Q: Which residue stands out at this site on the GmrSD restriction endonucleases C-terminal domain-containing protein?

A: An arginine on a target helix, whose long stem offers packing and whose charged tip offers a salt bridge. Every structure and binding verdict here is computed rather than measured.

Q: The target is: MRPRFALPLAASLLTLTVAAGCDVSVTDNGSPSGTDPGTSSTTGTGTGSASDAKAQLTKLTVAKAGSMSGYSREKFPHWRSTGNNCDVRDSVLKRDGTKVKFSGCNVVAGTWTSLYDGVKITDPAKVDIDHMVPLANAWRSGAGKWTTDKREDFANDLDDPQLVAVSASSNRSKGDQDPSTWKPKATSSWCSYAKDWIAVKAHWKLSVTSAERDALNDMLEKC

The starting 64-residue minibinder is: MKRLLNEDDPEEVAMFEEFVSEYDPEGGDATLEEVDEEYKAFKKYLKKKAKTDPKYAKQLKKIK

Backbone model:
């Protein structure tokens, strides 16, 4: 295992704001316009409700996990450059942080609340950027048959809820596990975690195992 | 799969976060094999620190 140090991040400013709480009038009025406060509008089109996520889940292909033969992290090139020595990692830190400070486009300070365990992190070098659906999970769920270009798009996906700023300890505990063997420690995050996992799998047309599907259904009960 | 990091032990988590800042295994998405290798490296880190600080020796006893 090669040692690698996080270099100081040079910054670019992206204020990530989750606007909730102030809009009490958007609670259900009998229209399909009901509002779930669990989803940020910063990326992707994910579902707004548990019933929408359950519907997406029923449309996913259920299959046994495929072979890990041929997998390596390098089959999913990341992080894609965004210019000026910045990359997709900087974009996520900027998007997900509060009171973010920059040197150029690199993030050099801020606060991140880890979705998986609720821990507040104030050193950007200590934040992991997690793939909601891990790269190895994607491989055994269908991505092994993709081109490298499609796998790169998956690994750098800023449009779906695929990239998440979290604590290193929770991320390294998760590894490549699906919800049948690992769930975030913060049970308050189970609803959004399941919705995001399903949204990513649905967009990329990746399969789920039956145990994975059952665990996702259970987690949606927290919505 | 065998999970070795105890997320419910705040001392283990704090020491692991300290270790990760010195050990950078290309981010998350670790396979089972990589998780096992990282945890072995973490135990080596604790052994090294235990030579001069007994709190790491105490932690090592908890995780064997």
């Amino acid at each position: 295992m090669r040692p690698r140090f996080a270099l100081p991040l040079a910054a670019s400013l992206l204020t990530l704001t989750v606007a909730a709480g102030c809009d009490v009038s958007v609670t259900d009025n009998g229209s399909p316009s009901g509002t779930d406060p669990g989803t940020s509008s910063t990326t992707g089109t994910g579902t707004g409700s548990a019933s929408d996520a359950k519907a997406q889940l029923t449309k996913l292909t259920v299959a046994k996990a495929g072979s890990m033969s041929g997998y390596s992290r390098e089959k999913f090139p990341h992080w894609r450059s965004t210019g000026n020595n910045c990359d997709v990692r900087d974009s996520v830190l900027k998007r997900d942080g509060t009171k973010v400070k920059f040197s150029g486009c690199n993030v050099v300070a801020g606060t991140w609340t880890s979705l998986y365990d609720g821990v507040k992190i104030t050193d950007p070098a200590k934040v992991d950027i997690d793939h909601m659906v891990p790269l190895a999970n994607a491989w055994r769920s269908g991505a092994g048959k993709w081109t490298t270009d499609k796998r790169e798009d998956f690994a750098n996906d800023l449009d779906d809820p695929q990239l998440v700023a979290v604590s290193a300890s929770s991320n390294r505990s998760k590894g490549d596990q699906d919800p049948s063997t690992w769930k975030p420690k913060a049970t308050s995050s189970w609803c959004s975690y399941a919705k995001d996992w399903i949204a990513v799998k649905a967009h990329w047309k990746l399969s789920v195992t039956s145990a994975e599907r059952d665990a996702l259904n259970d987690m949606l009960e927290k919505c | 799969m065998k999970r070795l990091l105890n997320e419910d032990d705040p001392e283990e988590v704090a020491m692991f976060e300290e270790f990760v800042s010195e050990y950078d295994p290309e981010g998350g998405d670790a396979t089972l094999e990589e998780v096992d290798e990282e945890y072995k490296a973490f135990k080596k880190y604790l052994k090294k620190k235990a030579k001069t600080d007994p709190k790491y020796a105490k932690q090592l006893k908890k995780i064997k």

What do the binder replacements V20K and E34Q do?

A: They are predicted to impair binding severely. The binder's Val20, in helix 1, packs against that arginine, Arg172, and its Glu34, in helix 2, pairs with target Arg73. The mutant has no reliable placement, perhaps because it brings positive charge to one arginine and withdraws negative charge from the other.

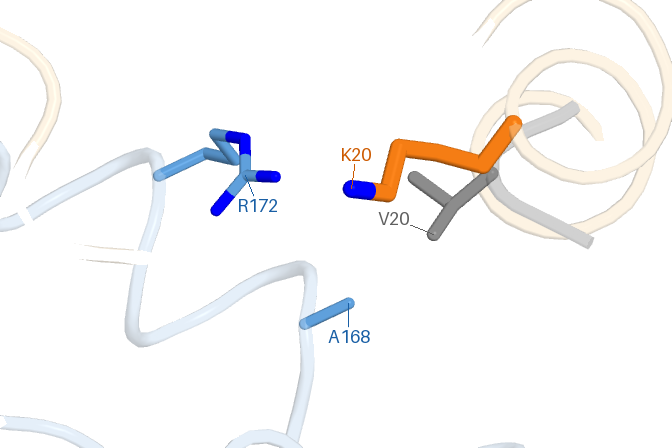
V20K with target Ala168 and Arg172, showing the old side chain in gray, the new in orange and the target in blue. The close-ups each come from a single predicted structure, whose polar contacts are dashed; the description keeps to bonds found in a majority of the models.

Q: What about T31K?

A: This mutant is predicted to bind far worse. Thr31, in the loop between the binder's helices, rests against target Tyr71. With lysine, no convincing complex emerges, suggesting that a long, charged side chain fits poorly here.

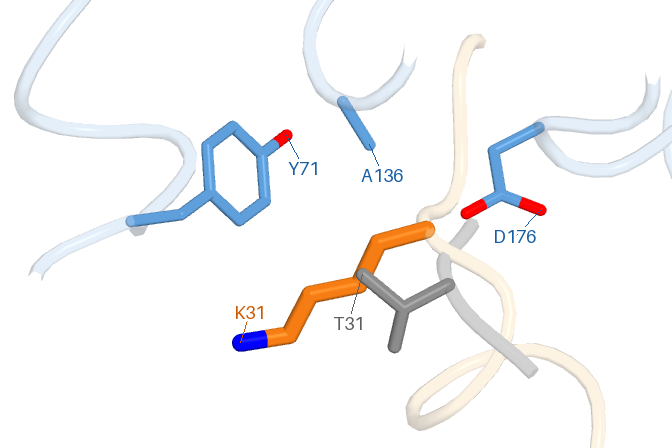
T31K with target Tyr71, Ala136 and Asp176.

Q: And S21V with A30R?

A: The pair is predicted to improve binding, and this mutant becomes the working design. In helix 1, Ser21 has no steady partner, whereas valine packs against target Ala125 and Lys126. In the loop, Arg30 keeps alanine's backbone hydrogen bond to target Asp176 and leans on Arg172 despite their like charges. Added packing may explain the gain, though neither replacement is tested alone.

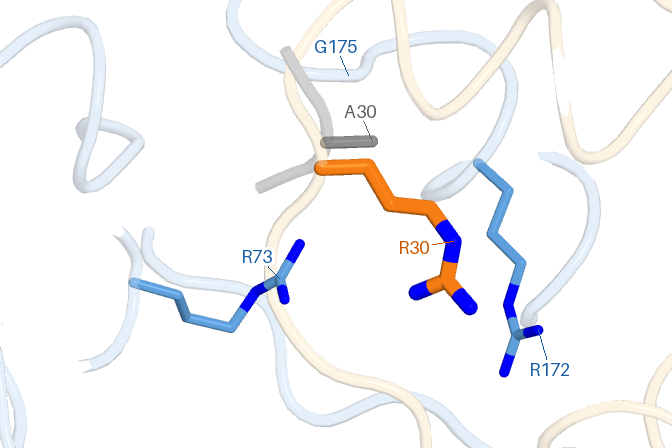
A30R with target Arg73, Arg172 and Gly175.

Q: How do E7A and R30P fare?

A: They are predicted to impair binding. Glu7, in the binder's opening loop, touches target Ser173 and hydrogen-bonds to Trp182 and Lys185, while alanine only grazes Lys185. Pro30 keeps the backbone bond but gives up the packing against target Arg172. Either loss could matter.

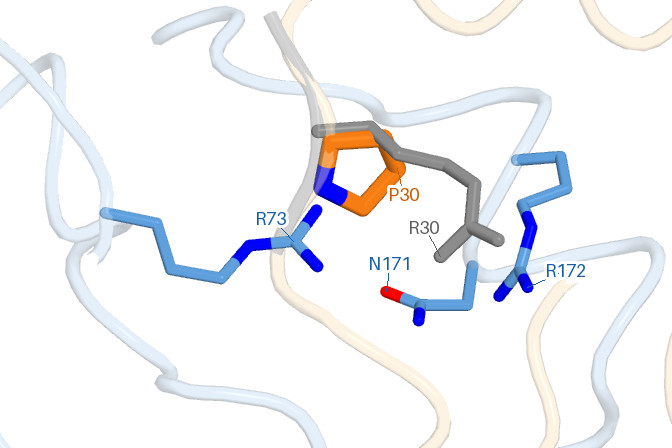
R30P with target Arg73, Asn171 and Arg172.

Q: What comes of D29N with R30D?

A: The mutant is predicted to bind worse. At loop position 29, asparagine still hydrogen-bonds to target His131 and adds Asp130, but loses aspartate's contacts with Arg73 and Leu135. The binder's Asp30 trades packing on target Arg172 for a salt bridge to Arg73. The charges look better matched, so the lost contacts may count for more.

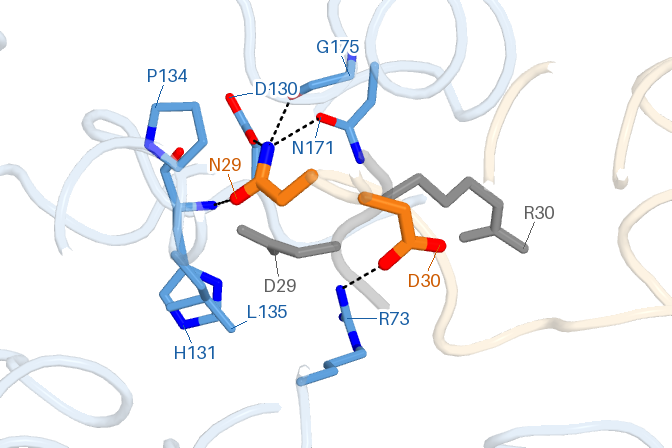
D29N and R30D with target Arg73, Asp130, His131 and Leu135.

Q: And D29L with L32R?

A: These are predicted to impair binding greatly, leaving no dependable pose. Leucine cannot reproduce Asp29's side-chain hydrogen bonds to target His131 and Leu135, a plausible cause. However, the binder also loses Leu32, which packs from helix 2 against target Gln177.

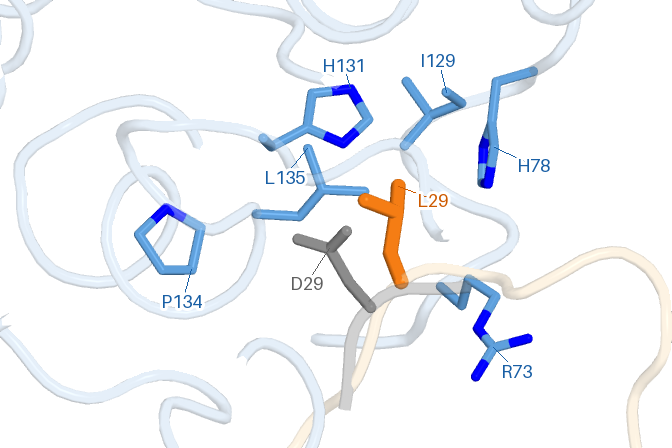
D29L with target Arg73, His78, His131 and Leu135.

Q: What happens with E26K and L32F?

A: Predicted binding is worse. The binder's loop residue Glu26 forms salt bridges with target Arg4 and Arg89, whereas lysine merely brushes Trp79 and Arg89. Phe32 meets target Gln177 as leucine does, but its share in the result is unknown.

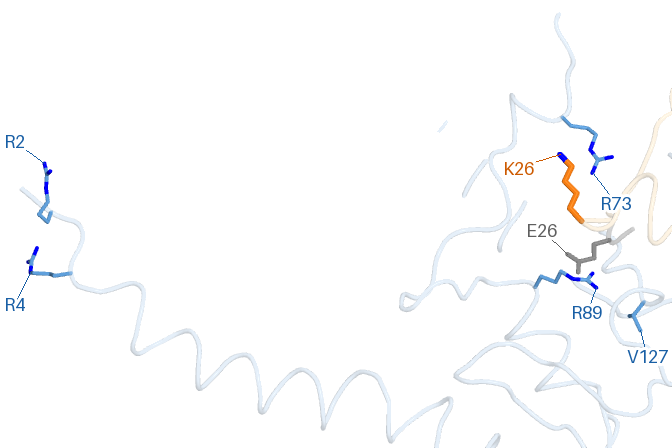
E26K with target Arg4 and Arg89.

Q: What about E26G alone?

A: It is predicted to improve binding and joins the working design. Both salt bridges go, but Gly26 makes a backbone-to-backbone hydrogen bond with target Ala125. Next door, the binder's Pro25 settles against Ala125, and its Gly27 bonds to target Asp128 and Ile129. Glycine's flexibility probably lets the loop lie along the target, outweighing even the loss of Asp29's bond to target His131.

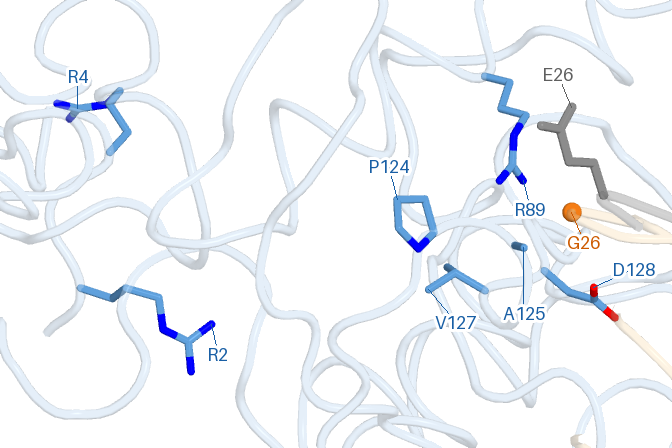
E26G with target Arg4, Arg89, Ala125 and Asp128.

Q: How about V20D with L32A?

A: This mutant is predicted to bind much worse, and its pose shifts. Val20 packs against target Ala168 and Arg172; aspartate forms a salt bridge with that arginine but also sits near the target's negative Asp128. Ala32 loses leucine's contact with target Gln177. Repulsion, lost packing or both may be responsible.

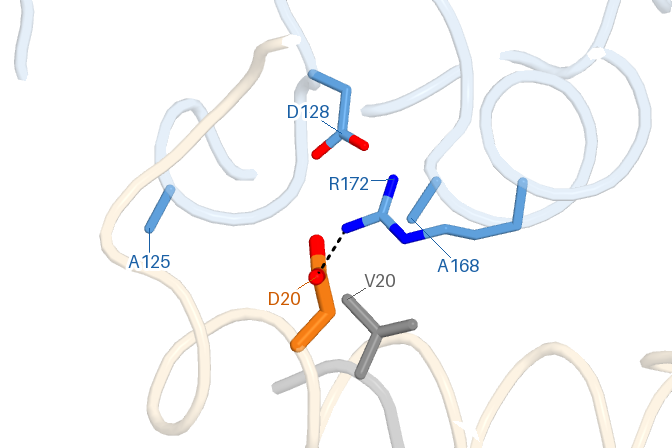
V20D with target Asp128, Ala168 and Arg172.

Q: And E17K with V20I?

A: Together they are predicted to impair binding sharply, and the binder cannot be placed with confidence. Its Glu17, in helix 1, hydrogen-bonds to target Ser169 and lies against Lys126, which could repel a lysine. Isoleucine is a milder change, though its extra bulk beside target Ala168 and Arg172 may contribute.

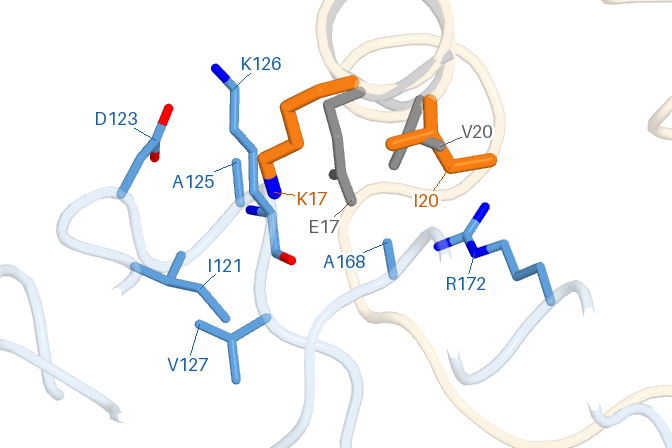
E17K and V20I laid onto the earlier design's pose, with target Lys126, Ala168 and Arg172.

Q: What does G27H do?

A: It is predicted to impair binding. Like glycine, histidine in this loop bonds to target Asp128 and Ile129, and it adds contacts with Arg89 and Ala125. Elsewhere, the binder's Phe16 and Glu17 each lose a contact with target Ser169, so accommodating the ring may unsettle helix 1.

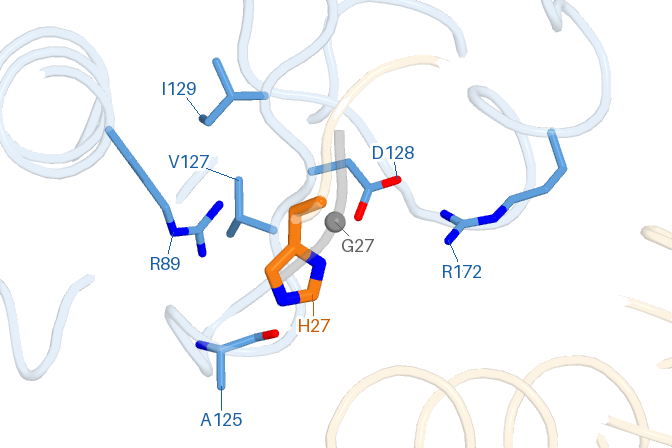
G27H with target Arg89, Ala125, Asp128 and Ile129.

Q: What of L5P and D8S, in the opening loop?

A: The mutant is predicted to bind worse. Leu5 packs against target Ser169, while proline meets Arg172 instead. Serine loses Asp8's salt bridge to target Lys185 and finds no lasting partner. Either change might loosen this end of the binder.

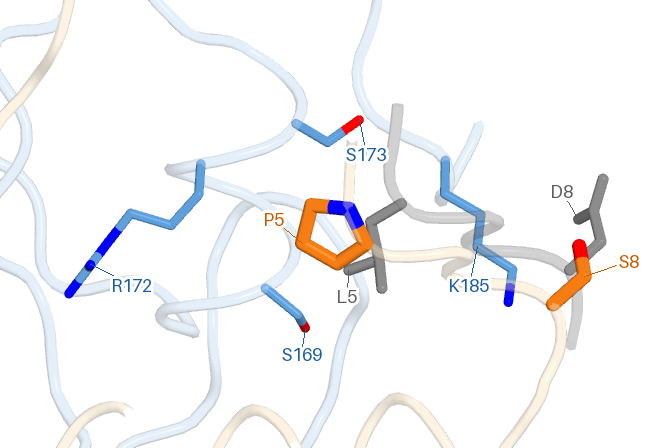
L5P and D8S with target Ser169, Arg172 and Lys185.

Q: And P25W?

A: Worse binding is predicted. The loop's proline rests on target Ala125, whereas tryptophan reaches target Phe5 in a shifted pose, and some contacts with Ser169 and Lys185 disappear. The large ring seems a poor fit for proline's place.

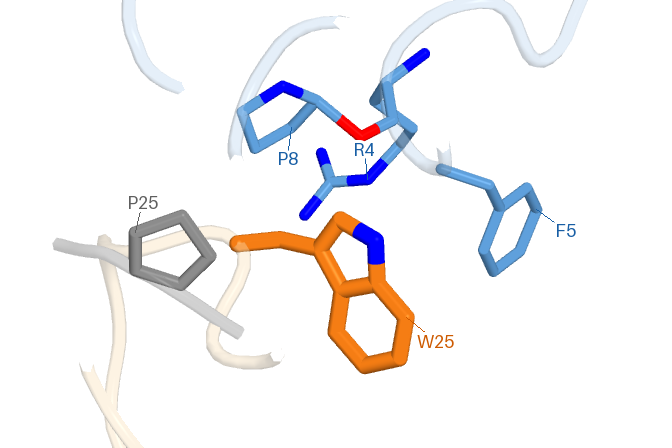
P25W with the old binder laid onto the new pose, showing target Arg4, Phe5 and Pro8.

Q: How do E7Y and P25Y fare?

A: They are predicted to impair binding heavily. Tyr7 spreads beyond glutamate's partners, target Ser173 and Lys185, to Asp117, Ser169 and Ser170. Tyr25 loses proline's hold on target Ala125, and the binder's Glu17 loses its hydrogen bonds to target Ser169. The new contacts apparently fail to make up for the old.

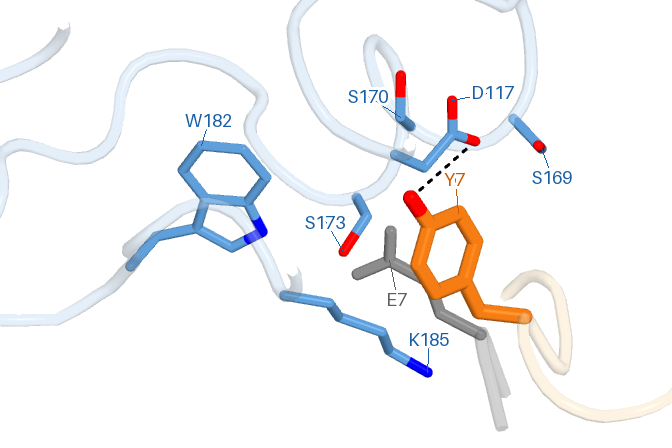
E7Y with target Asp117, Ser169, Ser173 and Lys185.

Q: What about L5A with V21R?

A: This mutant is predicted to bind far worse. Alanine falls short of target Ser169, which Leu5 reaches. Arg21 replaces valine's packing against target Lys126 with a nearby like charge. Both changes plausibly hurt.

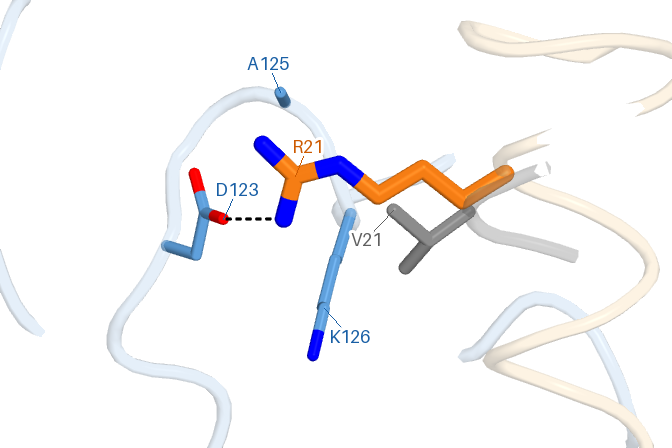
V21R with target Asp123, Ala125 and Lys126.

Q: And R30L with L32M?

A: They are predicted to improve binding, and both are kept. Leu30 preserves the backbone bond to target Asp176 while removing a positive charge beside Arg172, which now forms a salt bridge with the binder's Asp24. Met32 still packs against target Gln177 and adds a backbone bond to Asp176. Relief of repulsion is a reasonable explanation, but the two replacements cannot be separated.

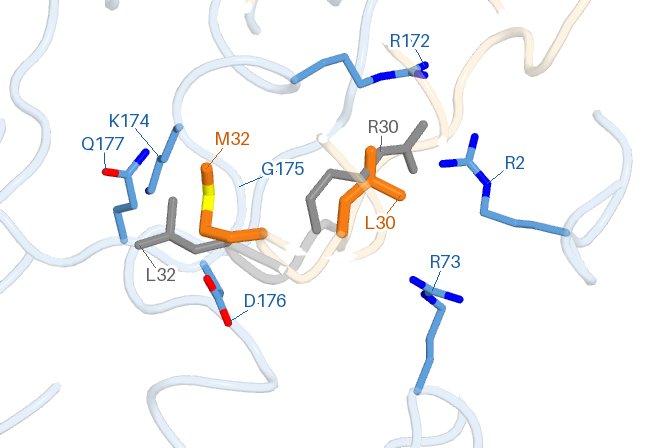
R30L and L32M with target Arg172, Asp176 and Gln177.

Q: Which design comes out best overall?

A: The one carrying S21V, E26G, A30L and L32M, which is predicted to bind far better than the start and has a confidently modelled interface.

Its sequence is: MKRLLNEDDPEEVAMFEEFVVEYDPGGGDLTMEEVDEEYKAFKKYLKKKAKTDPKYAKQLKKIK

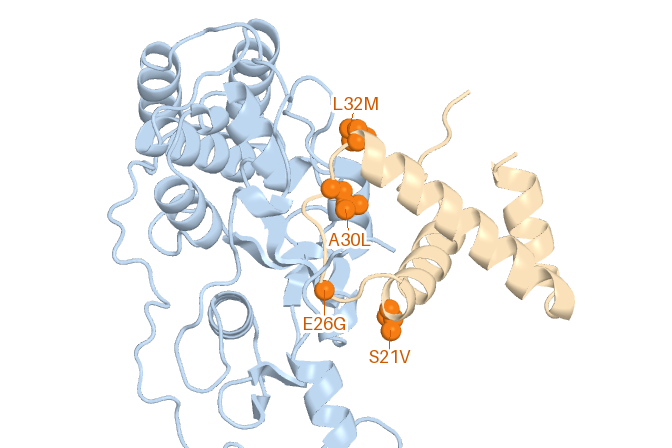
The whole final complex, with the target pale blue, the binder pale orange and side chains that differ from the start as orange spheres.

Q: What does this target want from a binder?

A: Along helix 1, the predictions favor nonpolar packing: Phe16 and Val20 against target Arg172, and Val21 against Ala125 and Lys126, with Glu17 hydrogen-bonding to target Ser169. In the binder's opening loop, they favor Leu5 for packing and Glu7 for bonds to target Trp182 and Lys185. Acidic binder residues meet the target's positive charges: Asp8 pairs with Lys185, Glu34 with Arg73, and Asp24 and Glu38 with Arg172.

Between the helices, they favor a binder loop that brings its backbone close, with compact Pro25, glycines at 26 and 27, and Thr31 against target Tyr71. Its Asp29 bonds to target His78 and His131, while uncharged Leu30 and Met32 offer their backbones to target Asp176.

They disfavor bulky rings at binder positions 25 and 27 and lysine at 31. Charge at 20 and positive charge at 17 or 21 also look unfavorable, though that evidence comes only from paired replacements.